# Mutating a nanobody against Laceyella sterol carrier protein

The target, sterol carrier protein from Laceyella: MELIRIFTSMAEKINQDPTGISHLNDVYQLEVTSGIYQVRFADGQAEWAEGNKWEPTCSLQIKDEDLLKLVTGKLGATTAVMMGKLKVKGSIEAALRLQKVLKHYAS

The starting nanobody, numbered sequentially along its chain: DVQLVESGGGLVQAGGSLRLSCAASGFTLSRYWMYWGRQAPGKGREWVSGITSIEGITAYASSVKGRFTISRDNAKNTLYLQMNNLKPEDTALYYCAKIEFTPDFQKRYWGQGTQVTVSS

Co-folded model of the target and the binder:
């Protein structure tokens, strides 16, 4: 419930000014305590879905509470990986690109 | 054969300083994310400080930020932890660790550790 509101709000914010994602073609699969979600950045648009709608370029395992800290800038992605709070399957570079997107749209 | 050998621990008075070393062999240290962790008696492992591969981006646990400094010497293939203003709660077995990124999830390798004891 809270994550869905965050995904919806973030997608709307990004799509109003997609400069932070305009060069991306990534699908992030988020495997969290409350379920599986996907976020897609492609064609200058941000989308999200519940489940596994798209083929992921990067899969991230993280607890709901740590994802909230990561999205709000209270936890860095590099630190989260080192601490074992964020597990990455696939491209670590894609995961770091996601951090840049979150930082760009933080505020 | 991958090895991580920590040294530089010991007994120190509160407020004092120690410099820990982690000599790496069997791999090039700068190609991997590395970190220092610690384990106090009767407690689980706690992440202390880390450094990324080539770019060398550093990060610190809030409990040590401003007091501890992670660094590396790539020519010596050695990781360091400078610990200043030590407190009794810093008493622990300190170990260095290597993170290996694979197409699957991260693999972690640890040394055996070096004991740091801070007396009040």
């Amino acid at each position: 419930m809270e994550l869905i509101r965050i995904f919806t709000s973030m997608a709307e914010k990004i799509n109003q000014d997609p400069t932070g994602i305009s060069h991306l073609n990534d699908v992030y699969q988020l495997e969290v305590t409350s379920g599986i979600y996907q976020v897609r950045f492609a064609d200058g648009q941000a989308e999200w879905a519940e489940g596994n709608k798209w083929e992921p370029t990067c899969s991230l395992q993280i607890k709901d509470e740590d994802l909230l800290k990561l999205v709000t800038g209270k936890l860095g992605a590099t630190t989260a990986v080192m601490m074992g709070k964020l597990k990455v399957k696939g491209s670590i570079e894609a995961a770091l690109r996601l951090q840049k997107v979150l930082k760009h749209y933080a505020s | 054969d991958v090895q991580l050998v920590e040294s530089g621990g010991g007994l120190v008075q509160a407020g004092g300083s120690l410099r820990l070393s982690c000599a790496a062999s069997g791999f090039t240290l700068s190609r991997y994310w590395m970190y220092w962790g610690r384990q106090a008696p009767g407690k689980g492992r706690e992440w202390v400080s880390g450094i990324t591969s080539i770019e060398g981006i550093t990060a610190y646990a809030s409990s040590v930020k401003g007091r501890f400094t992670i660094s590396r010497d790539n020519a010596k293939n050695t990781l360091y932890l400078q610990m200043n203003n030590l407190k009794p709660e810093d008493t622990a077995l300190y170990y260095c660790a290597k993170i290996e990124f694979t197409p699957d999830f991260q693999k972690r390798y640890w040394g055996q550790g070096t004991q740091v004891t801070v007396s009040s």

Every structure and binding outcome here is a computational prediction, and none comes from an assay.

## 1. Q106D

Does Q106D bind the target more tightly than the starting nanobody does?

Prediction: Yes, more tightly. In CDR3, aspartate keeps glutamine's hydrogen bond to the backbone of target V88 and adds a backbone-to-backbone bond there. It also rests against target K87, whose positive charge may suit it. Nearby, the backbone bond to target G90 passes from binder P103 to T102. This variant becomes the running best.

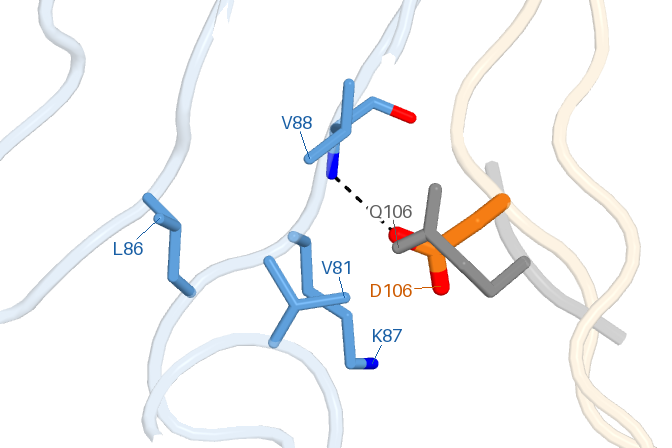
Q106D, with the old side chain gray, the new one orange, and target V81, L86, K87 and V88 blue. The close-ups each come from a single predicted structure, whose polar contacts are dashed; a bond that most other predictions lack is treated as absent in the text.

## 2. F105W

Is F105W a good idea or a bad idea for binding?

Prediction: Good idea, affinity rises sharply. The CDR3 phenylalanine lies across target strand residues S59, Q61, K87, V88 and K89. Tryptophan keeps these and also reaches target E31 and L60. Its broader ring probably covers the surface better, outweighing the loss of binder R108's hydrogen bond to target M82. F105W is carried forward.

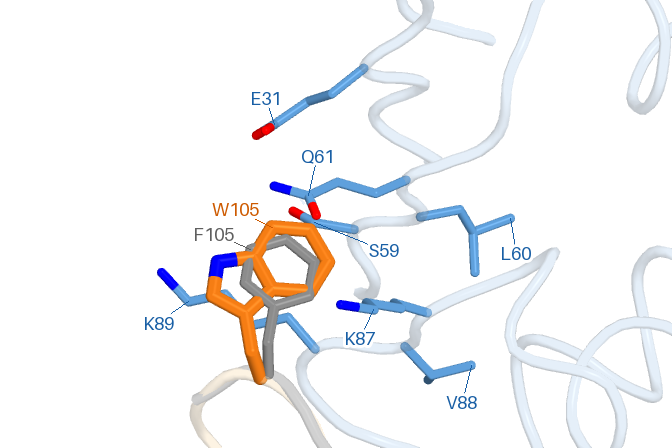
F105W with target E31, S59, L60, Q61, K87, V88 and K89.

## 3. G50F

Would G50F disrupt binding to the target?

Prediction: Yes, severely. This CDR2 glycine only grazes target M82. Phenylalanine presses against target helix residues T78 and M82, and binder Y35 and I99 also meet M82. The added contacts do not explain the loss, though the ring may crowd the helix. G50 stays.

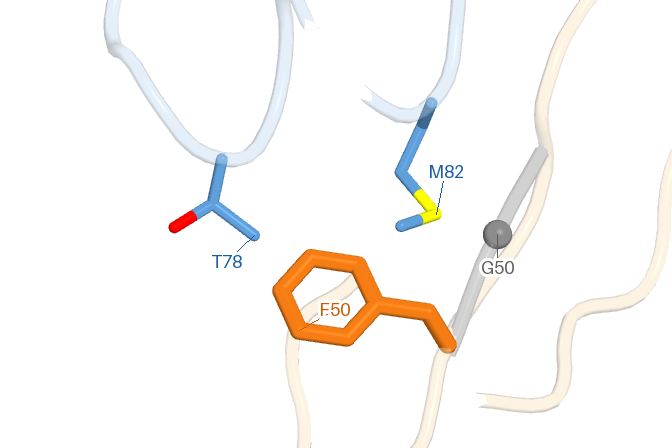
G50F with target T78 and M82.

## 4. G50S

Does G50S bind more tightly than the running best does?

Prediction: No, far less tightly. The variant has no reliable modelled placement, so its contacts cannot be read. Since even a small side chain is costly, position 50 may need glycine's lack of bulk or its backbone freedom.

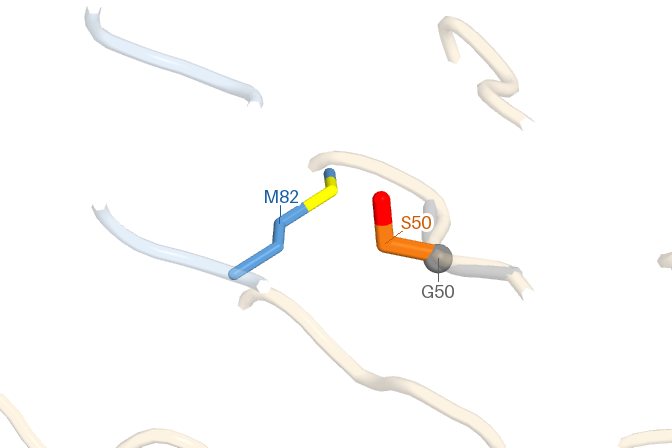
G50S, overlaid on the earlier design's pose, with target M82.

## 5. F101W

F101W: good idea or bad idea for binding?

Prediction: Bad idea; binding drops. Either ring at this CDR3 position meets the hydrophobic target residues V81, V88 and I92, so the contacts leave the drop unexplained. Phenylalanine, which stays, may already fill the available space.

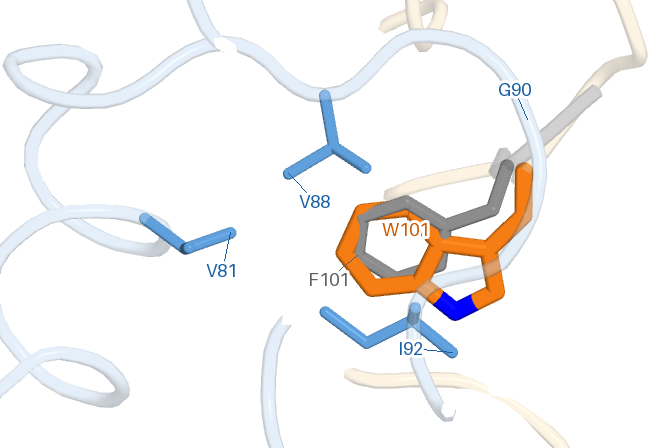
F101W with target V81, V88, G90 and I92.

## 6. G50A/I51E/T52I

Would G50A/I51E/T52I disrupt binding?

Prediction: Yes, binding is badly disrupted. In CDR2, A50 firms up the contact with target M82 and I52 that with target T78, while E51 loses isoleucine's faint touch on M82. No mutation can be blamed alone, although the result fits the earlier costs of replacing G50.

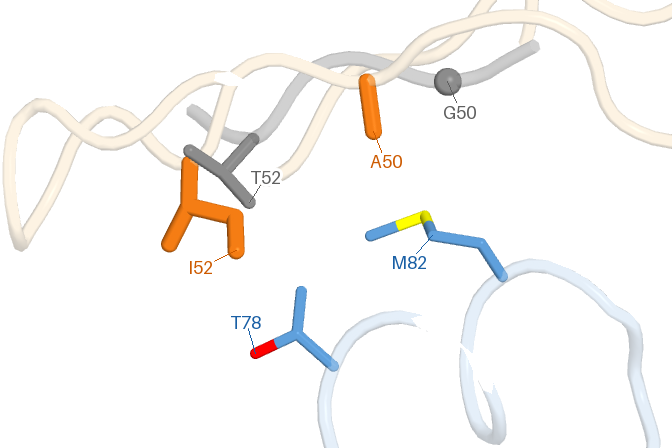
T52I and G50A with target T78 and M82.

## 7. W105E

Does W105E bind more tightly than the running best does?

Prediction: No, much less tightly. Tryptophan spans the target's strands, whereas the glutamate variant cannot be placed with confidence. A negative charge might seem suited to target K87 and K89, but it apparently cannot replace a broad aromatic face.

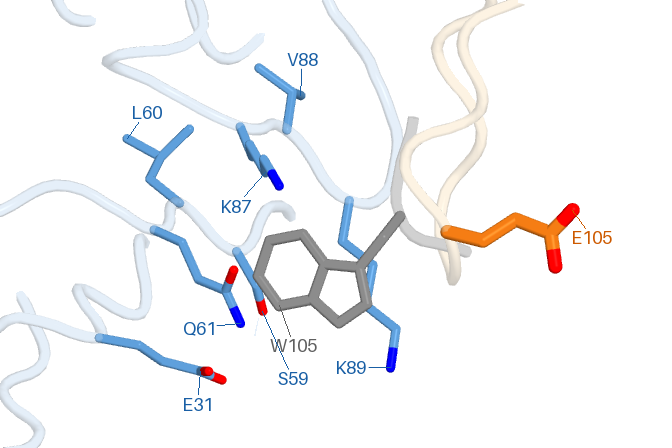
W105E, overlaid on the earlier design's pose, with target E31, S59, L60, Q61, K87, V88 and K89.

## 8. T102G/D104Y/K107R

Is T102G/D104Y/K107R a good or a bad idea for binding?

Prediction: Good idea, affinity rises. These CDR3 positions keep their roles: 102 bonds backbone to backbone with target G90, 104 skims target V88, K89 and G90, and 107 makes no lasting contact. Binder R108, however, regains its hydrogen bond to the backbone of target M82, perhaps because the loop settles differently. This variant cannot apportion the credit, and all three mutations are carried forward.

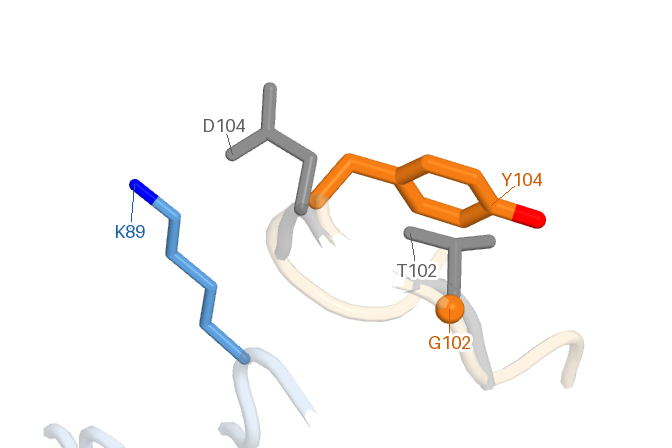
D104Y and T102G with target K89.

## 9. R108G

Would R108G disrupt binding to the target?

Prediction: Yes, drastically. The CDR3 arginine donates hydrogen bonds to the backbone of target helix residues V81 and M82. Glycine has no side chain to do so, and no dependable pose emerges, suggesting that arginine anchors the loop to the helix.

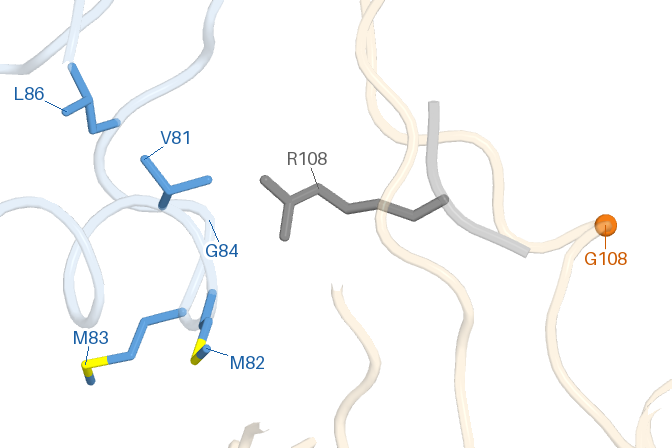
R108G, overlaid on the earlier design's pose, with target V81, M82, M83, G84 and L86.

## 10. G102T

Does G102T bind more tightly than the running best does?

Prediction: No, less tightly. Restoring threonine keeps the backbone bond to target G90, but binder R108 loses its bond to target M82. This reversal isolates one mutation from variant 8 and indicates that glycine contributes to that gain. G102 stays.

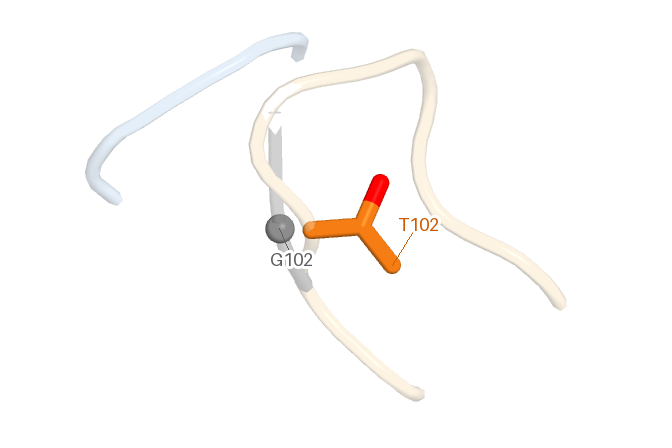
G102T, with no target residue near enough to draw.

## 11. G50N

G50N: good idea or bad idea for binding?

Prediction: Bad idea; binding drops steeply. Asparagine sits against target M82, which glycine only brushes, but the nanobody shifts and binder R108 loses its bond to that residue's backbone. Again, a side chain at 50 seems incompatible with the preferred fit.

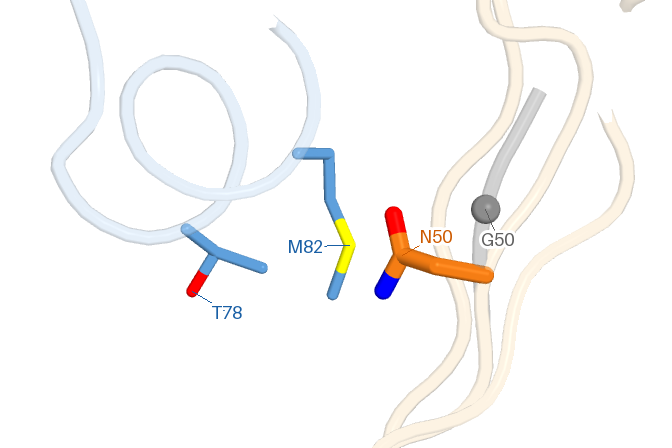
G50N with target T78 and M82.

## 12. G102T/W105Y/D106Q

Would G102T/W105Y/D106Q disrupt binding?

Prediction: Yes, severely. In the running best, these CDR3 positions hold the target's strands and neighbouring G90. The variant's placement is too uncertain to show which contacts survive. T102 and Q106 are each less favored in earlier comparisons, so several losses may be adding up.

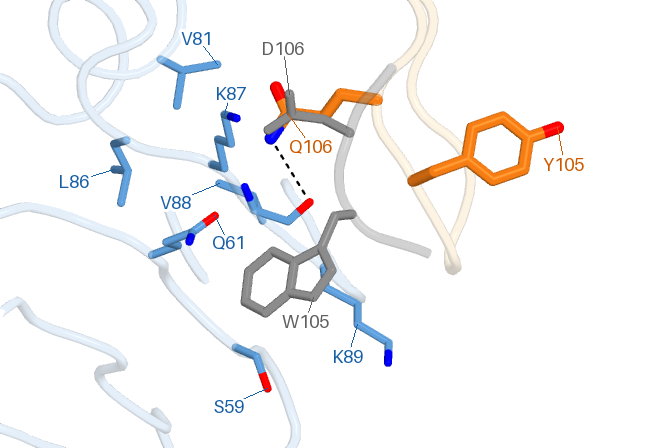
W105Y and D106Q with target S59, Q61, V81, L86, K87, V88 and K89.

## 13. G102A

Does G102A bind more tightly than the running best does?

Prediction: No, less tightly. The backbone bond to target G90 persists, and no contact change accounts for the result. With both alanine and threonine disfavored, the loop may need a backbone shape that glycine adopts more easily.

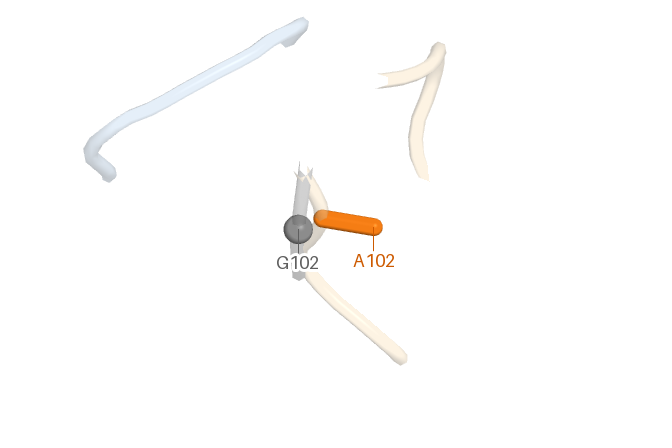
G102A, with no target residue near enough to draw.

## 14. W105Y

Is W105Y alone a good or a bad idea for binding?

Prediction: Bad idea; binding drops. Tyrosine keeps most of tryptophan's strand contacts and trades packing against target E31 for a hydrogen bond to it. That bond probably does not repay the lost ring area, consistent with tryptophan also beating phenylalanine.

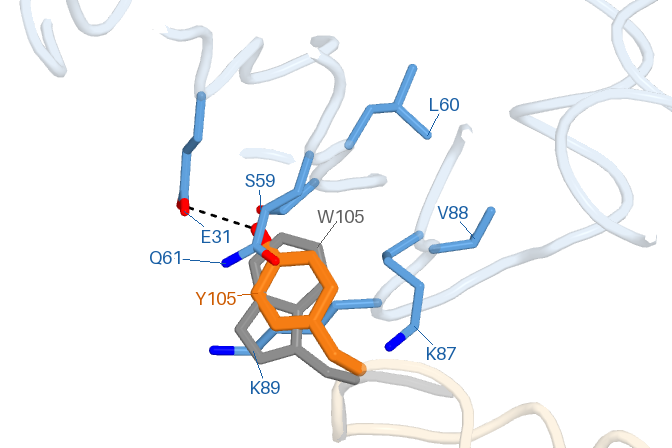
W105Y with target E31, S59, L60, Q61, K87, V88 and K89.

## 15. T52M

Would T52M disrupt binding to the target?

Prediction: Yes, binding weakens. The CDR2 threonine lightly touches target T78 and M82, while methionine leans on T78 alone. The contacts give no clear cause, though a long, flexible side chain may fit poorly beside the helix.

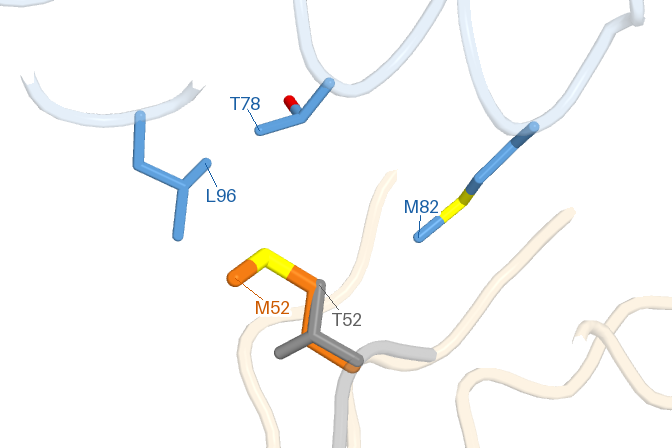
T52M with target T78, M82 and L96.

## 16. D106V

Does D106V bind more tightly than the running best does?

Prediction: No, far less tightly. Aspartate's contact with target K87 and its hydrogen bonds to target V88 give way to a glancing touch on V88. Valine's side chain cannot hydrogen-bond, and its branching may disturb the backbone pairing. A new contact between binder I99 and target M82 does not compensate.

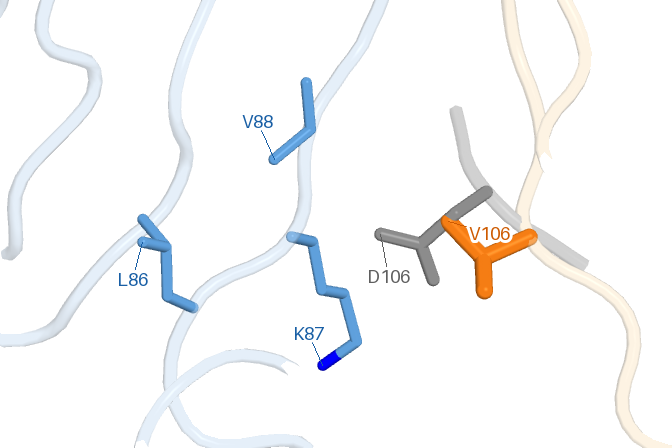
D106V with target L86, K87 and V88.

## 17. W33Y/I51L/Y104E

W33Y/I51L/Y104E: good idea or bad idea for binding?

Prediction: Bad idea; binding drops. In CDR1, W33 nestles against target helix residues T78, V81, M82, I92 and L96, which tyrosine only skims. Binder L51, like isoleucine, grazes target M82, and binder E104 gains a salt bridge with target K89. Looser packing at 33 plausibly outweighs that bridge, but no variant separates these mutations.

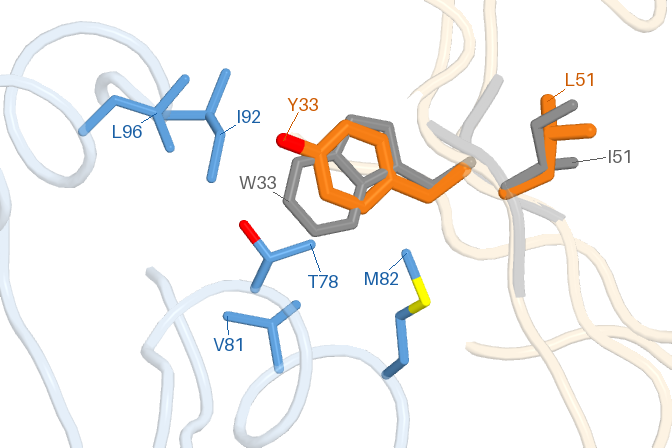
W33Y and I51L with target T78, V81, M82, I92 and L96.

## 18. D106G

Would D106G disrupt binding?

Prediction: Yes, greatly. Glycine keeps the backbone-to-backbone bond with target V88 but loses the side-chain hydrogen bond and the contact with target K87. Backbone pairing alone appears insufficient, and D106 stays.

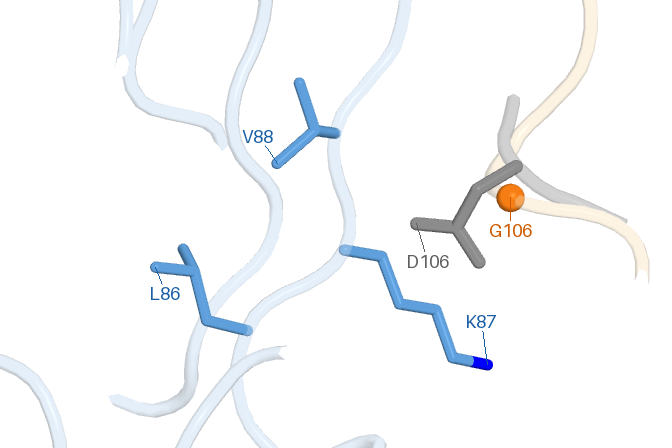
D106G with target L86, K87 and V88.

## What this target wants from a binder

The best design overall is variant 8, which carries T102G/D104Y/F105W/Q106D/K107R. It is predicted to bind far better than the starting nanobody, with a confidently modelled interface.

Its sequence: DVQLVESGGGLVQAGGSLRLSCAASGFTLSRYWMYWGRQAPGKGREWVSGITSIEGITAYASSVKGRFTISRDNAKNTLYLQMNNLKPEDTALYYCAKIEFGPYWDRRYWGQGTQVTVSS

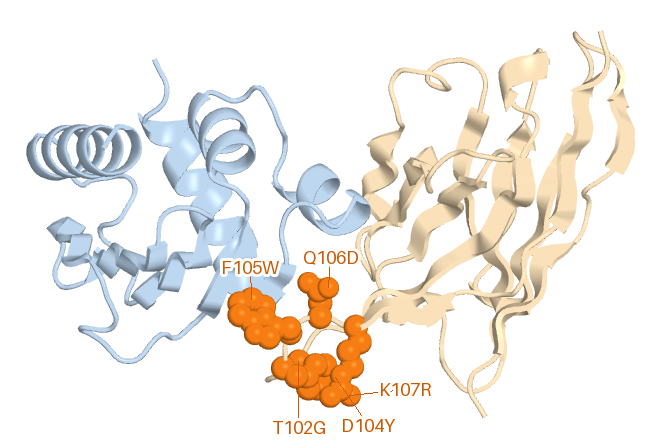
The final complex, with the target pale blue, the binder pale orange, and side chains that differ from the start as orange spheres.

Against the target's helices, the predictions favor aromatic side chains. Binder W33 covers the patch around target V81, M82 and I92, and binder F101 spans target V81, V88 and I92. Framework W47, never varied here, lies against target T79, M82 and M83. Binder R108 adds hydrogen bonds to the helix backbone.

Along the target's strands and adjoining loop, they favor tryptophan's broad ring at binder position 105, aspartate at 106 to engage target K87 and the V88 backbone, and glycine at 102 beside target G90. The separate value of binder Y104 and R107 is unresolved.

The predictions disfavor every side chain tried at binder position 50, methionine at 52, a larger ring at 101, a smaller ring or glutamate at 105, and removal of the hydrogen-bonding side chains at 106 and 108. Extra contacts alone are a poor guide: every variant that presses CDR2 more firmly against target T78 or M82 is predicted to bind less well.